# Reading the interface of a minibinder for a nematode F-box associated protein

The starting design is an 83-residue minibinder against an F-box associated domain-containing protein from Caenorhabditis remanei.

Target: MNSIESLFVGSQLSITLNDLLNMNCVELNLIGNPFTVSEMERILQHWAIGGFKRLKYLCLSVRGFNMEDVLGELTHTRMTEKREYKCNTVPPITFSDRLISRNDGVVASFQYDQRFGVVHFGVWPDSDGNVY

Starting design: MEIKKRKISLEEYRKRREEYLEFYEKNKDKKIEDEMIIENPEKEVYEIGPVDENGNIVYYPFSLDAEKIKKEMQKILRKILGL

This is the structural model for those sequences.
């Protein structure tokens, strides 16, 4: 198993949903070959059941984005305050939209960047989700 | 055109990532024929991609051999991922 910590792919290179679900990166950026809303929902569901064991940050191109369709039946709330998320390799990201919760208490921020057509997803480092 | 793997700094990675995001935003309604992979195994950052005539890794649409470059970059990506 390759233990790539951080990967950025800027291209129309083909990474299938199954390939993505079997990756074990800490930070992953896939720009240029957009996922569908349905695929994005499956990616978030995979994370919610304990997948992506090392994942902290995900940036993906998404086609036809709709927040409610992507979130589906996942437990989520709206953020009431902006919070700065510190990544290892990319500049800090200000999250201000949604929090997704897992049953084990892990939370992640999730938002869509309309300008670039990408989602940002950041897993907070503790059950309280606030310390960097 | 040839494909190079080049070690870059974290600051260079951040700049290249931002440049690609800007490029993608401006060209998302076009076919993008250049491919770029940046990997950071254990904090050494490597950029992989096709080069221009000066040996610089580029991400602009250009080459008549874009399909060949895409196939080779796809092979490299699968190897990096162990897929």
């Amino acid at each position: 198993m390759n233990s790539i910590e951080s990967l950025f792919v800027g291209s129309q290179l083909s990474i299938t949903l199954n390939d993505l679900l079997n990756m074990n990166c800490v930070e992953l950026n896939l720009i240029g070959n957009p996922f569908t809303v349905s695929e994005m929902e499956r990616i978030l569901q995979h994370w919610a059941i304990g997948g992506f064991k090392r994942l902290k940050y995900l940036c993906l191109s998404v086609r036809g984005f709709n927040m409610e369709d992507v979130l589906g039946e996942l437990t989520h709330t709206r953020m009431t305050e902006k919070r700065e998320y510190k990544c290892n390799t990319v500049p800090p990201i200000t999250f201000s939209d949604r929090l997704i919760s897992r049953n084990d208490g892990v939370v992640a921020s999730f938002q869509y960047d309309q300008r670039f057509g990408v989602v940002h997803f950041g897993v907070w480092p503790d059950s309280d989700g606030n310390v960097y | 055109m040839e494909i190079k793997k080049r070690k870059i700094s974290l600051e260079e990675y951040r700049k290249r990532r931002e440049e690609y995001l800007e490029f993608y935003e401006k060209n998302k309604d076009k076919k993008i024929e250049d491919e770029m992979i940046i990997e950071n195994p254990e904090k050494e950052v490597y950029e992989i991609g096709p080069v221009d005539e000066n040996g610089n890794i580029v991400y602009y649409p250009f080459s008549l051999d874009a399909e060949k470059i895409k196939k080779e970059m796809q092979k490299i990506l699968r190897k990096i991922l162990g897929l």

The binder's first helix lies across target F8, I31, F116 and the loop around T89. Its second strand pairs with the target strand containing S6 and F8, while its second helix covers target L13, I15 and M23.

All structures and binding effects here are computed estimates, untested by experiment. Mutations are always in the binder, and each trial is compared with the working design, the best so far.

## Trial 1: E to A at position 42, I to V at position 80

What comes of shortening a loop residue and a second-helix residue? The pair is predicted to be very damaging. Originally I80 touches target I4 and E42 has no stable partner. The variant cannot be placed reliably, so the cause is unclear.

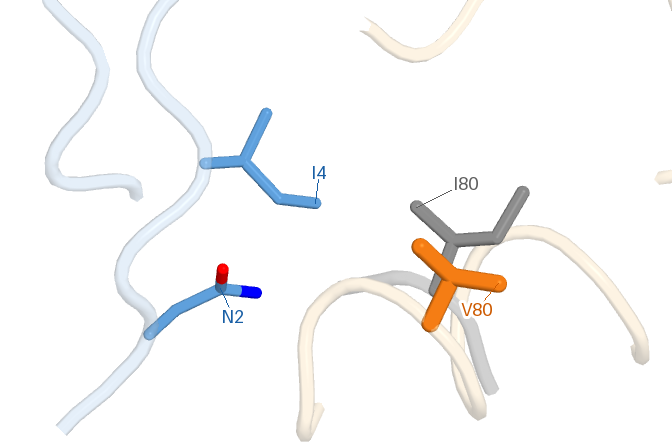
I to V at position 80 near target N2 and I4, with the old side chain gray, the new orange and target residues blue. Here and below, any dashes link polar atoms that lie close in one sampled model; a bond that most other predictions lack is treated as absent in the text.

## Trial 2: N to R at position 40

How does a long, charged side chain fare in the second strand? It is predicted to be very harmful. N40 rests against target S6, their backbones hydrogen-bonded. Arginine may disturb this pairing, but its pose is too uncertain to tell.

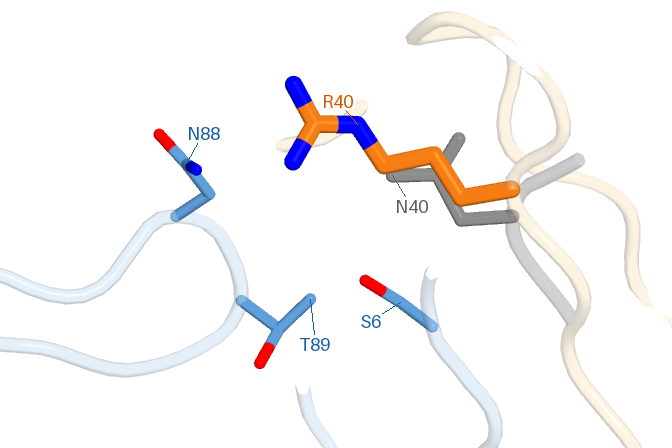
N to R at position 40, with target S6, N88 and T89.

## Trial 3: Y to N at position 20, M to A at position 36, E to A at position 39, L to V at position 83

What do four smaller side chains do? The modelled interface deteriorates. In the first helix, Y20 touches target F8, G10 and I31 and hydrogen-bonds to S11, whereas N20 keeps only F8. Position 36 loses target F8 and G10, and V83 scarcely reaches target D19. Lost packing plausibly outweighs A39's new backbone bond to target F8.

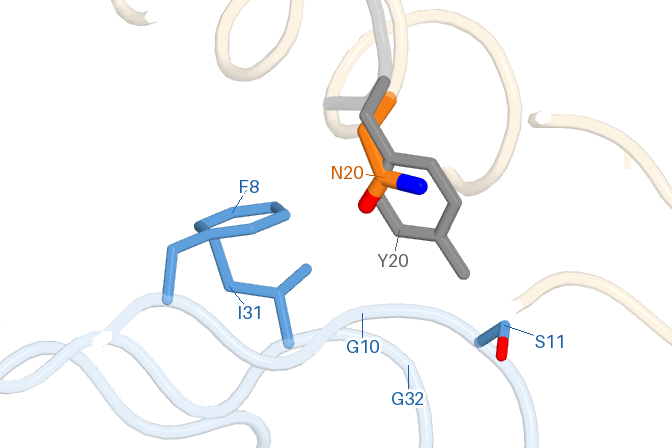
Y to N at position 20, with target F8, G10, S11, I31 and G32.

## Trial 4: D to Q at position 34

Does removing a loop charge matter? It is predicted to be helpful, and Q34 enters the working design. Both residues only graze target G10 and S11. Binder N40 gains a backbone bond to target E5, so the benefit may be indirect.

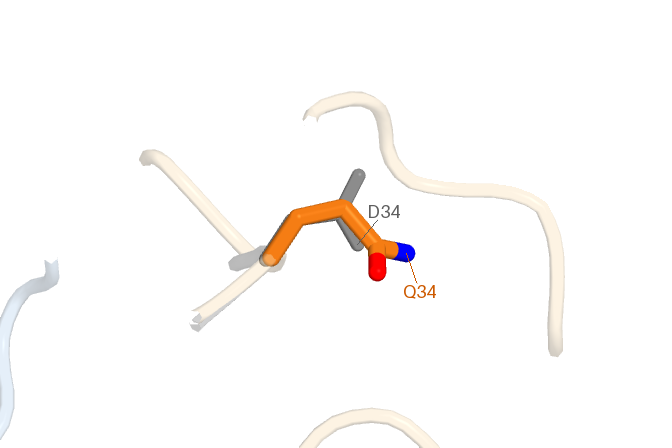
D to Q at position 34.

## Trial 5: I to T at position 32

What about a polar residue in the same loop? The variant is predicted to bind far more weakly, and its placement is unreliable. I32 hardly meets target Q12, so direct contacts do not explain this.

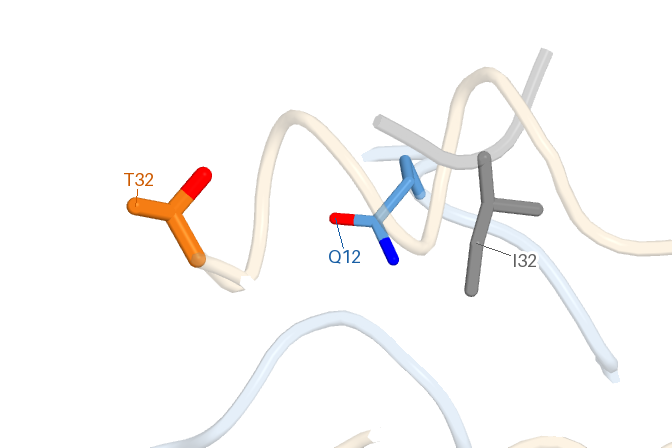
I to T at position 32 near target Q12, with the variant laid onto the earlier pose.

## Trial 6: E to Y at position 25, E to I at position 35, I to L at position 37, R to N at position 78

How does a set that removes three charges fare? The modelled interface improves, and all four mutations are carried forward. Y25, in the first helix, keeps target R115 and F116, a plausible setting for an aromatic ring. I35 retains target L13 but loses S11, L37 leaves L13, and N78 gives up a salt bridge to target D19. No single mutation can be credited.

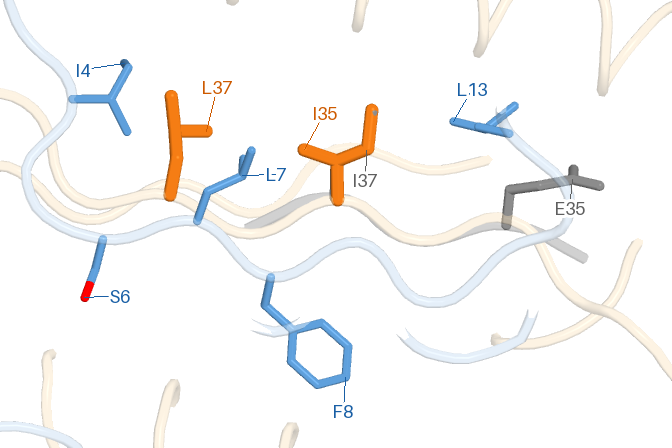
E to I at position 35 and I to L at position 37, with target I4, S6, L7, F8 and L13 and the old binder laid onto the new pose.

## Trial 7: I to L at position 32

What happens when this loop residue becomes its isomer? The swap is predicted to be harmless but no better, so I32 stays. Both merely brush target G10, S11 and Q12. Given the threonine result, a large hydrophobic side chain may support the binder's own loop.

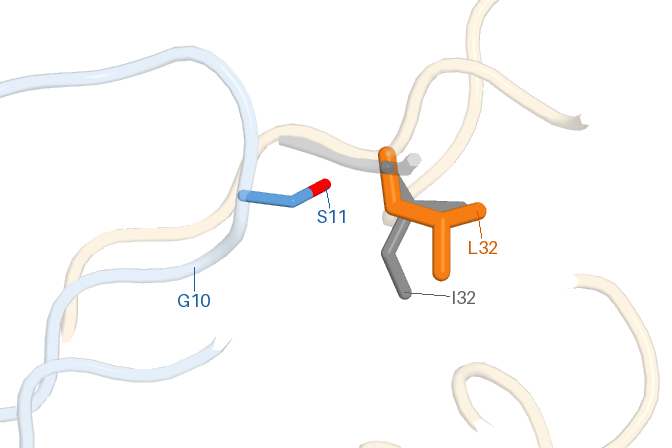
I to L at position 32, with target G10 and S11.

## Trial 8: Y to D at position 13, R to Y at position 17

How do these first-helix replacements fare? The modelled interface deteriorates sharply. D13 loses the old ring's packing on target F8. Y17 still touches F8 but lacks arginine's hydrogen bonds to target N29 and Y57. Either loss could be responsible.

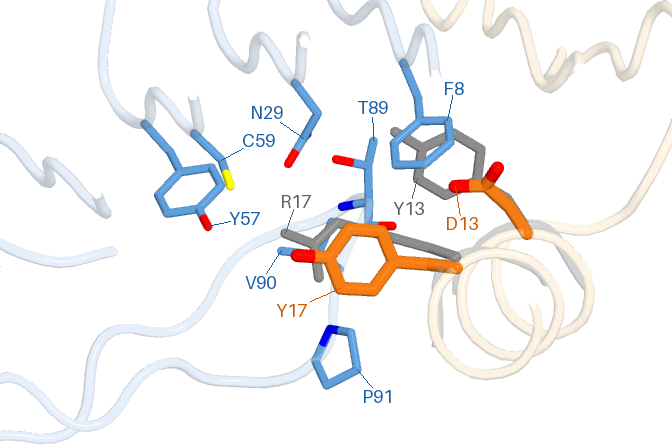
Y to D at position 13 and R to Y at position 17, with target F8, N29, Y57 and the T89 to P91 loop.

## Trial 9: R to H at position 14, K to Q at position 70, Q to T at position 74, L to W at position 77

What follows from altering both helices? The set is predicted to be damaging. H14 keeps a backbone contact with target T89 but loses N88, and position 70 moves from target Q12 to L13. T74 loses the hydrogen bond to target S14, perhaps being too short, while W77 loses target I15.

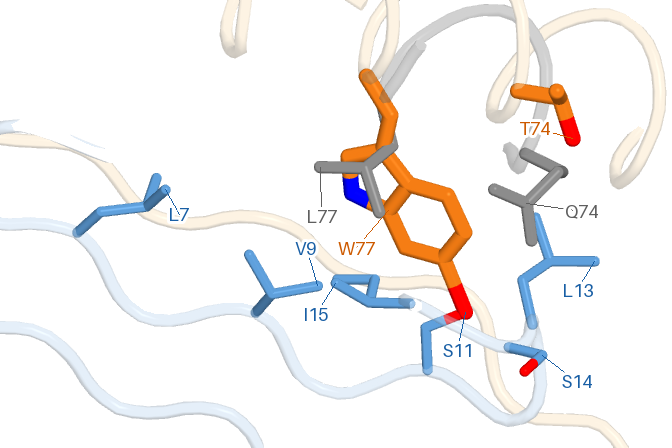
Q to T at position 74 and L to W at position 77, with target V9, L13, S14 and I15.

## Trial 10: L to N at position 10

What does an amide do early in the first helix? It is predicted to be harmful. L10 leans on target T89, while N10 finds no lasting partner, and two backbone bonds along the binder's strand also disappear. Nonpolar contact here may steady the pose.

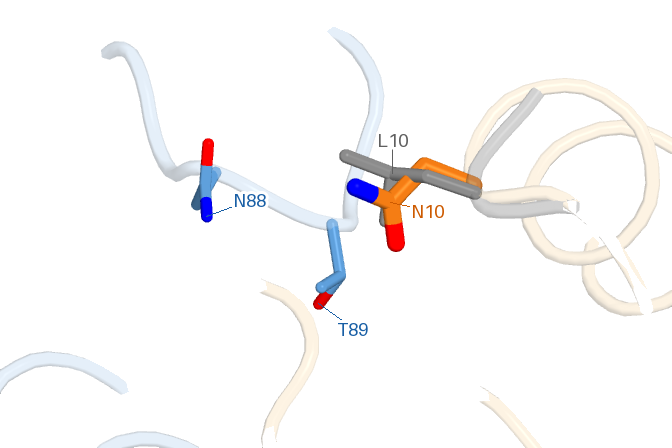
L to N at position 10, with target N88 and T89.

## Trial 11: R to L at position 14, K to Y at position 31, M to I at position 36, K to A at position 79

How do these less polar residues fare? They are predicted to be tolerated, without gain, and are not kept. L14 trades hydrogen bonds to target N88 and T89 for packing on T89 and P91, which may compensate. Y31 still touches target Q12, I36 keeps its backbone bond to target F8, and position 79 stays out of contact.

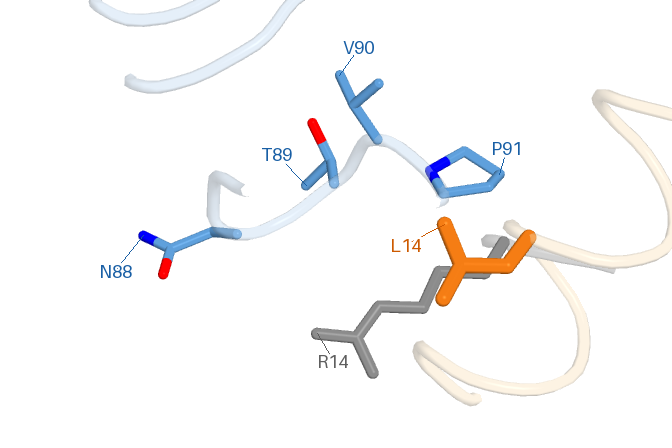
R to L at position 14, with target N88, T89, V90 and P91.

## Trial 12: L to Y at position 81

What does a ring do at the end of the second helix? This variant is predicted to bind more weakly. L81 sits on target I15 and M23, whereas Y81 leaves I15 for L7 and C25. The patch seems to suit a compact aliphatic residue.

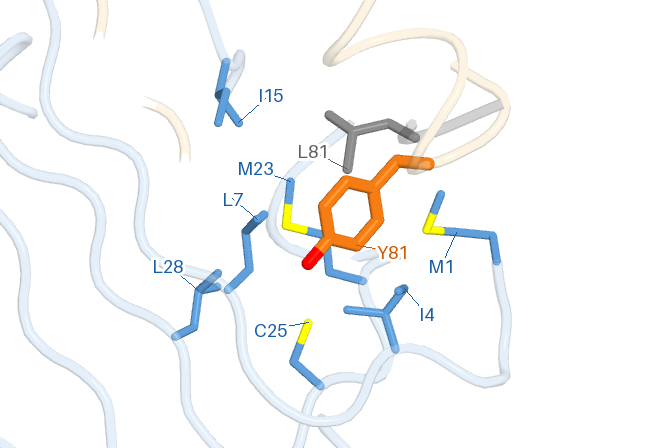
L to Y at position 81, with target L7, I15, M23 and C25.

## Trial 13: M to Q at position 36, L to R at position 81

What if two hydrophobic residues turn polar? The pair is predicted to be severely damaging. Q36 still touches target F8, but its backbone bond moves to V9. R81 gains a salt bridge to target D19 yet, like tyrosine, loses I15, a possible shared cause.

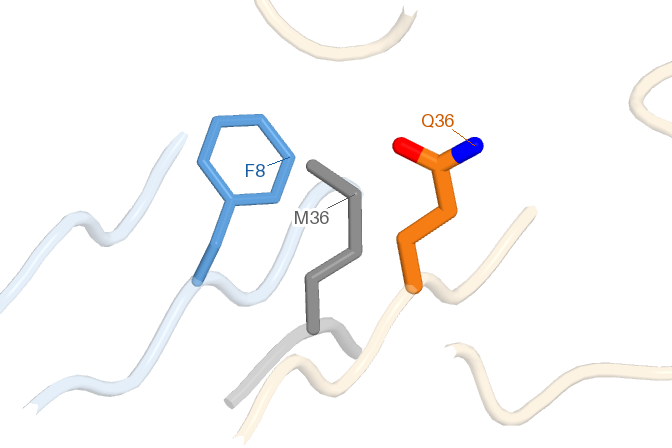
M to Q at position 36 near target F8, with the old binder laid onto the new pose.

## Trial 14: N to Y at position 40, P to K at position 41

How does rewriting the end of the second strand fare? It is predicted to be advantageous, and both mutations join the working design. The pose shifts. Where N40 has a backbone bond to target S3, Y40 bonds to S6 and packs against E5, S6, N88 and T89. K41, like proline, makes little contact. The ring may bridge the target's strand and loop, though removing proline could also help.

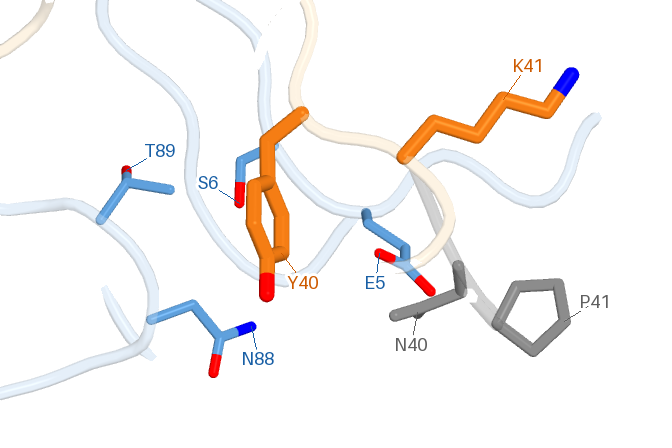
N to Y at position 40 and P to K at position 41, with target E5, S6, N88 and T89 and the old binder laid onto the new pose.

## Trial 15: K to I at position 31, E to A at position 33

What comes of removing two loop charges? The modelled interface deteriorates. Position 31 has no steady contact either way, but A33 loses glutamate's contact with target Q12, and binder I35 loses Q12 too. The loop may sit less securely.

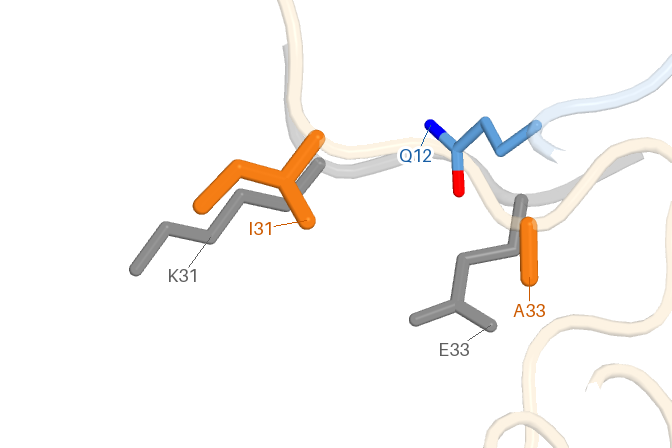
K to I at position 31 and E to A at position 33, with target Q12.

## Trial 16: Y to L at position 25

What does an aliphatic residue do in place of this first-helix ring? It is predicted to be harmful. Both touch target R115 and F116, but only tyrosine reaches G117, which may explain the difference.

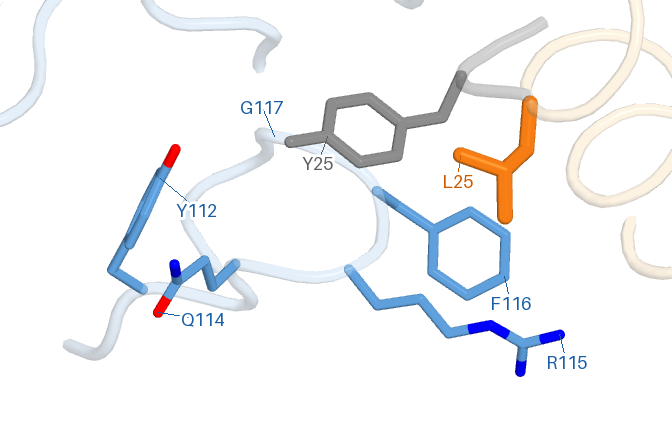
Y to L at position 25, with target R115, F116 and G117.

## Trial 17: Y to L at position 25, E to A at position 39

And the same mutation alongside a strand alanine? The pair is predicted to be harmless overall, and the working design stands. L25 again misses target G117. A39 exchanges packing on target L7 for backbone bonds to E5 and S6, apparently offsetting the cost.

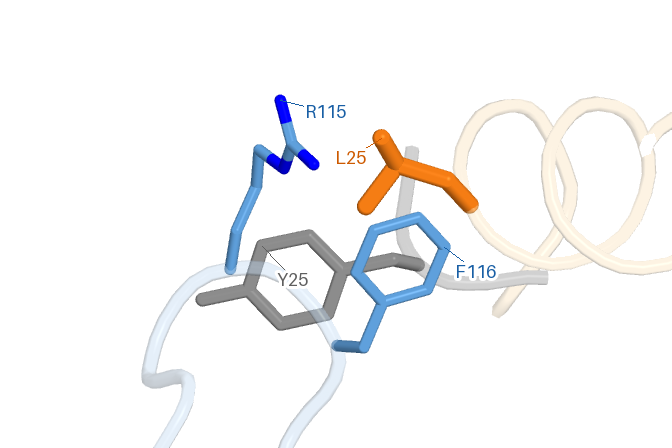
Y to L at position 25, with target R115 and F116 and the old binder laid onto the new pose.

## Trial 18: R to K at position 14, Y to E at position 25, Q to G at position 34, E to Y at position 39

How does this mixture across helix, loop and strand fare? It is predicted to be tolerated but no better, and is not kept. K14 packs on target T89 and P91 without arginine's hydrogen bonds. E25 loses target G117, G34 loses a backbone bond to target Q12, and Y39 keeps target L7. New contacts, including a salt bridge from binder E22 to target R115, may compensate.

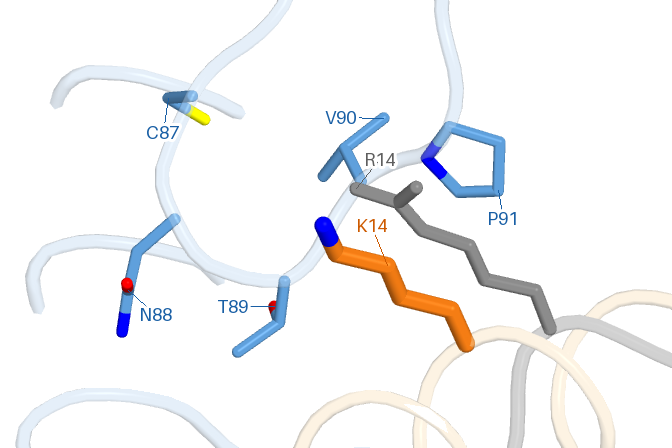
R to K at position 14, with target C87, N88, T89, V90 and P91.

## What this target wants from a binder

The best design comes from trial 14 and carries Y25, Q34, I35, L37, N78, Y40 and K41. It is predicted to bind far more tightly than the start, with a confidently modelled interface.

Final design: MEIKKRKISLEEYRKRREEYLEFYYKNKDKKIEQIMLIEYKEKEVYEIGPVDENGNIVYYPFSLDAEKIKKEMQKILNKILGL

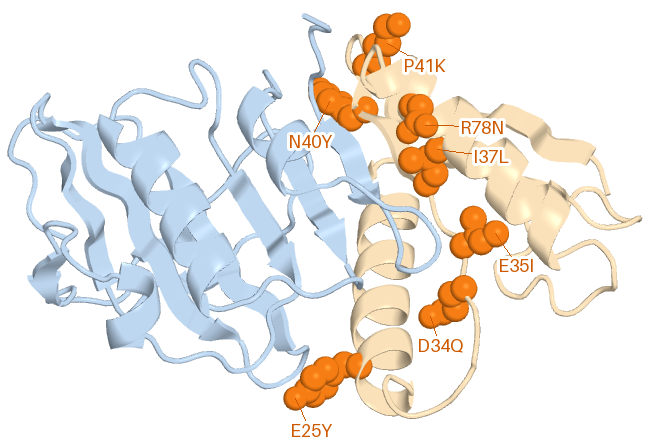
The final complex, with the target pale blue, the binder pale orange and side chains that differ from the start as orange spheres.

Along the binder's first helix, the predictions favor nonpolar L10 against target T89 and aromatic Y25 against target R115 to G117. They also favor Y13 and Y20 over target F8, and R17 hydrogen-bonding to target N29 and Y57, though these three were only changed in groups. Position 14 is more forgiving, accepting leucine or lysine in combinations.

In the middle of the binder, they favor a large hydrophobic residue at 32, glutamine over aspartate at 34, loop contact with target Q12, and strand pairing that ends in Y40 and K41. On the second helix, they favor Q74 reaching target S14, L77 on target V9, and L81 on target I15 and M23.

The predictions argue against asparagine at 10, threonine at 32, arginine at 40, and tyrosine or arginine at 81. A salt bridge to target D19 appears dispensable, and a poor substitute for hydrophobic packing.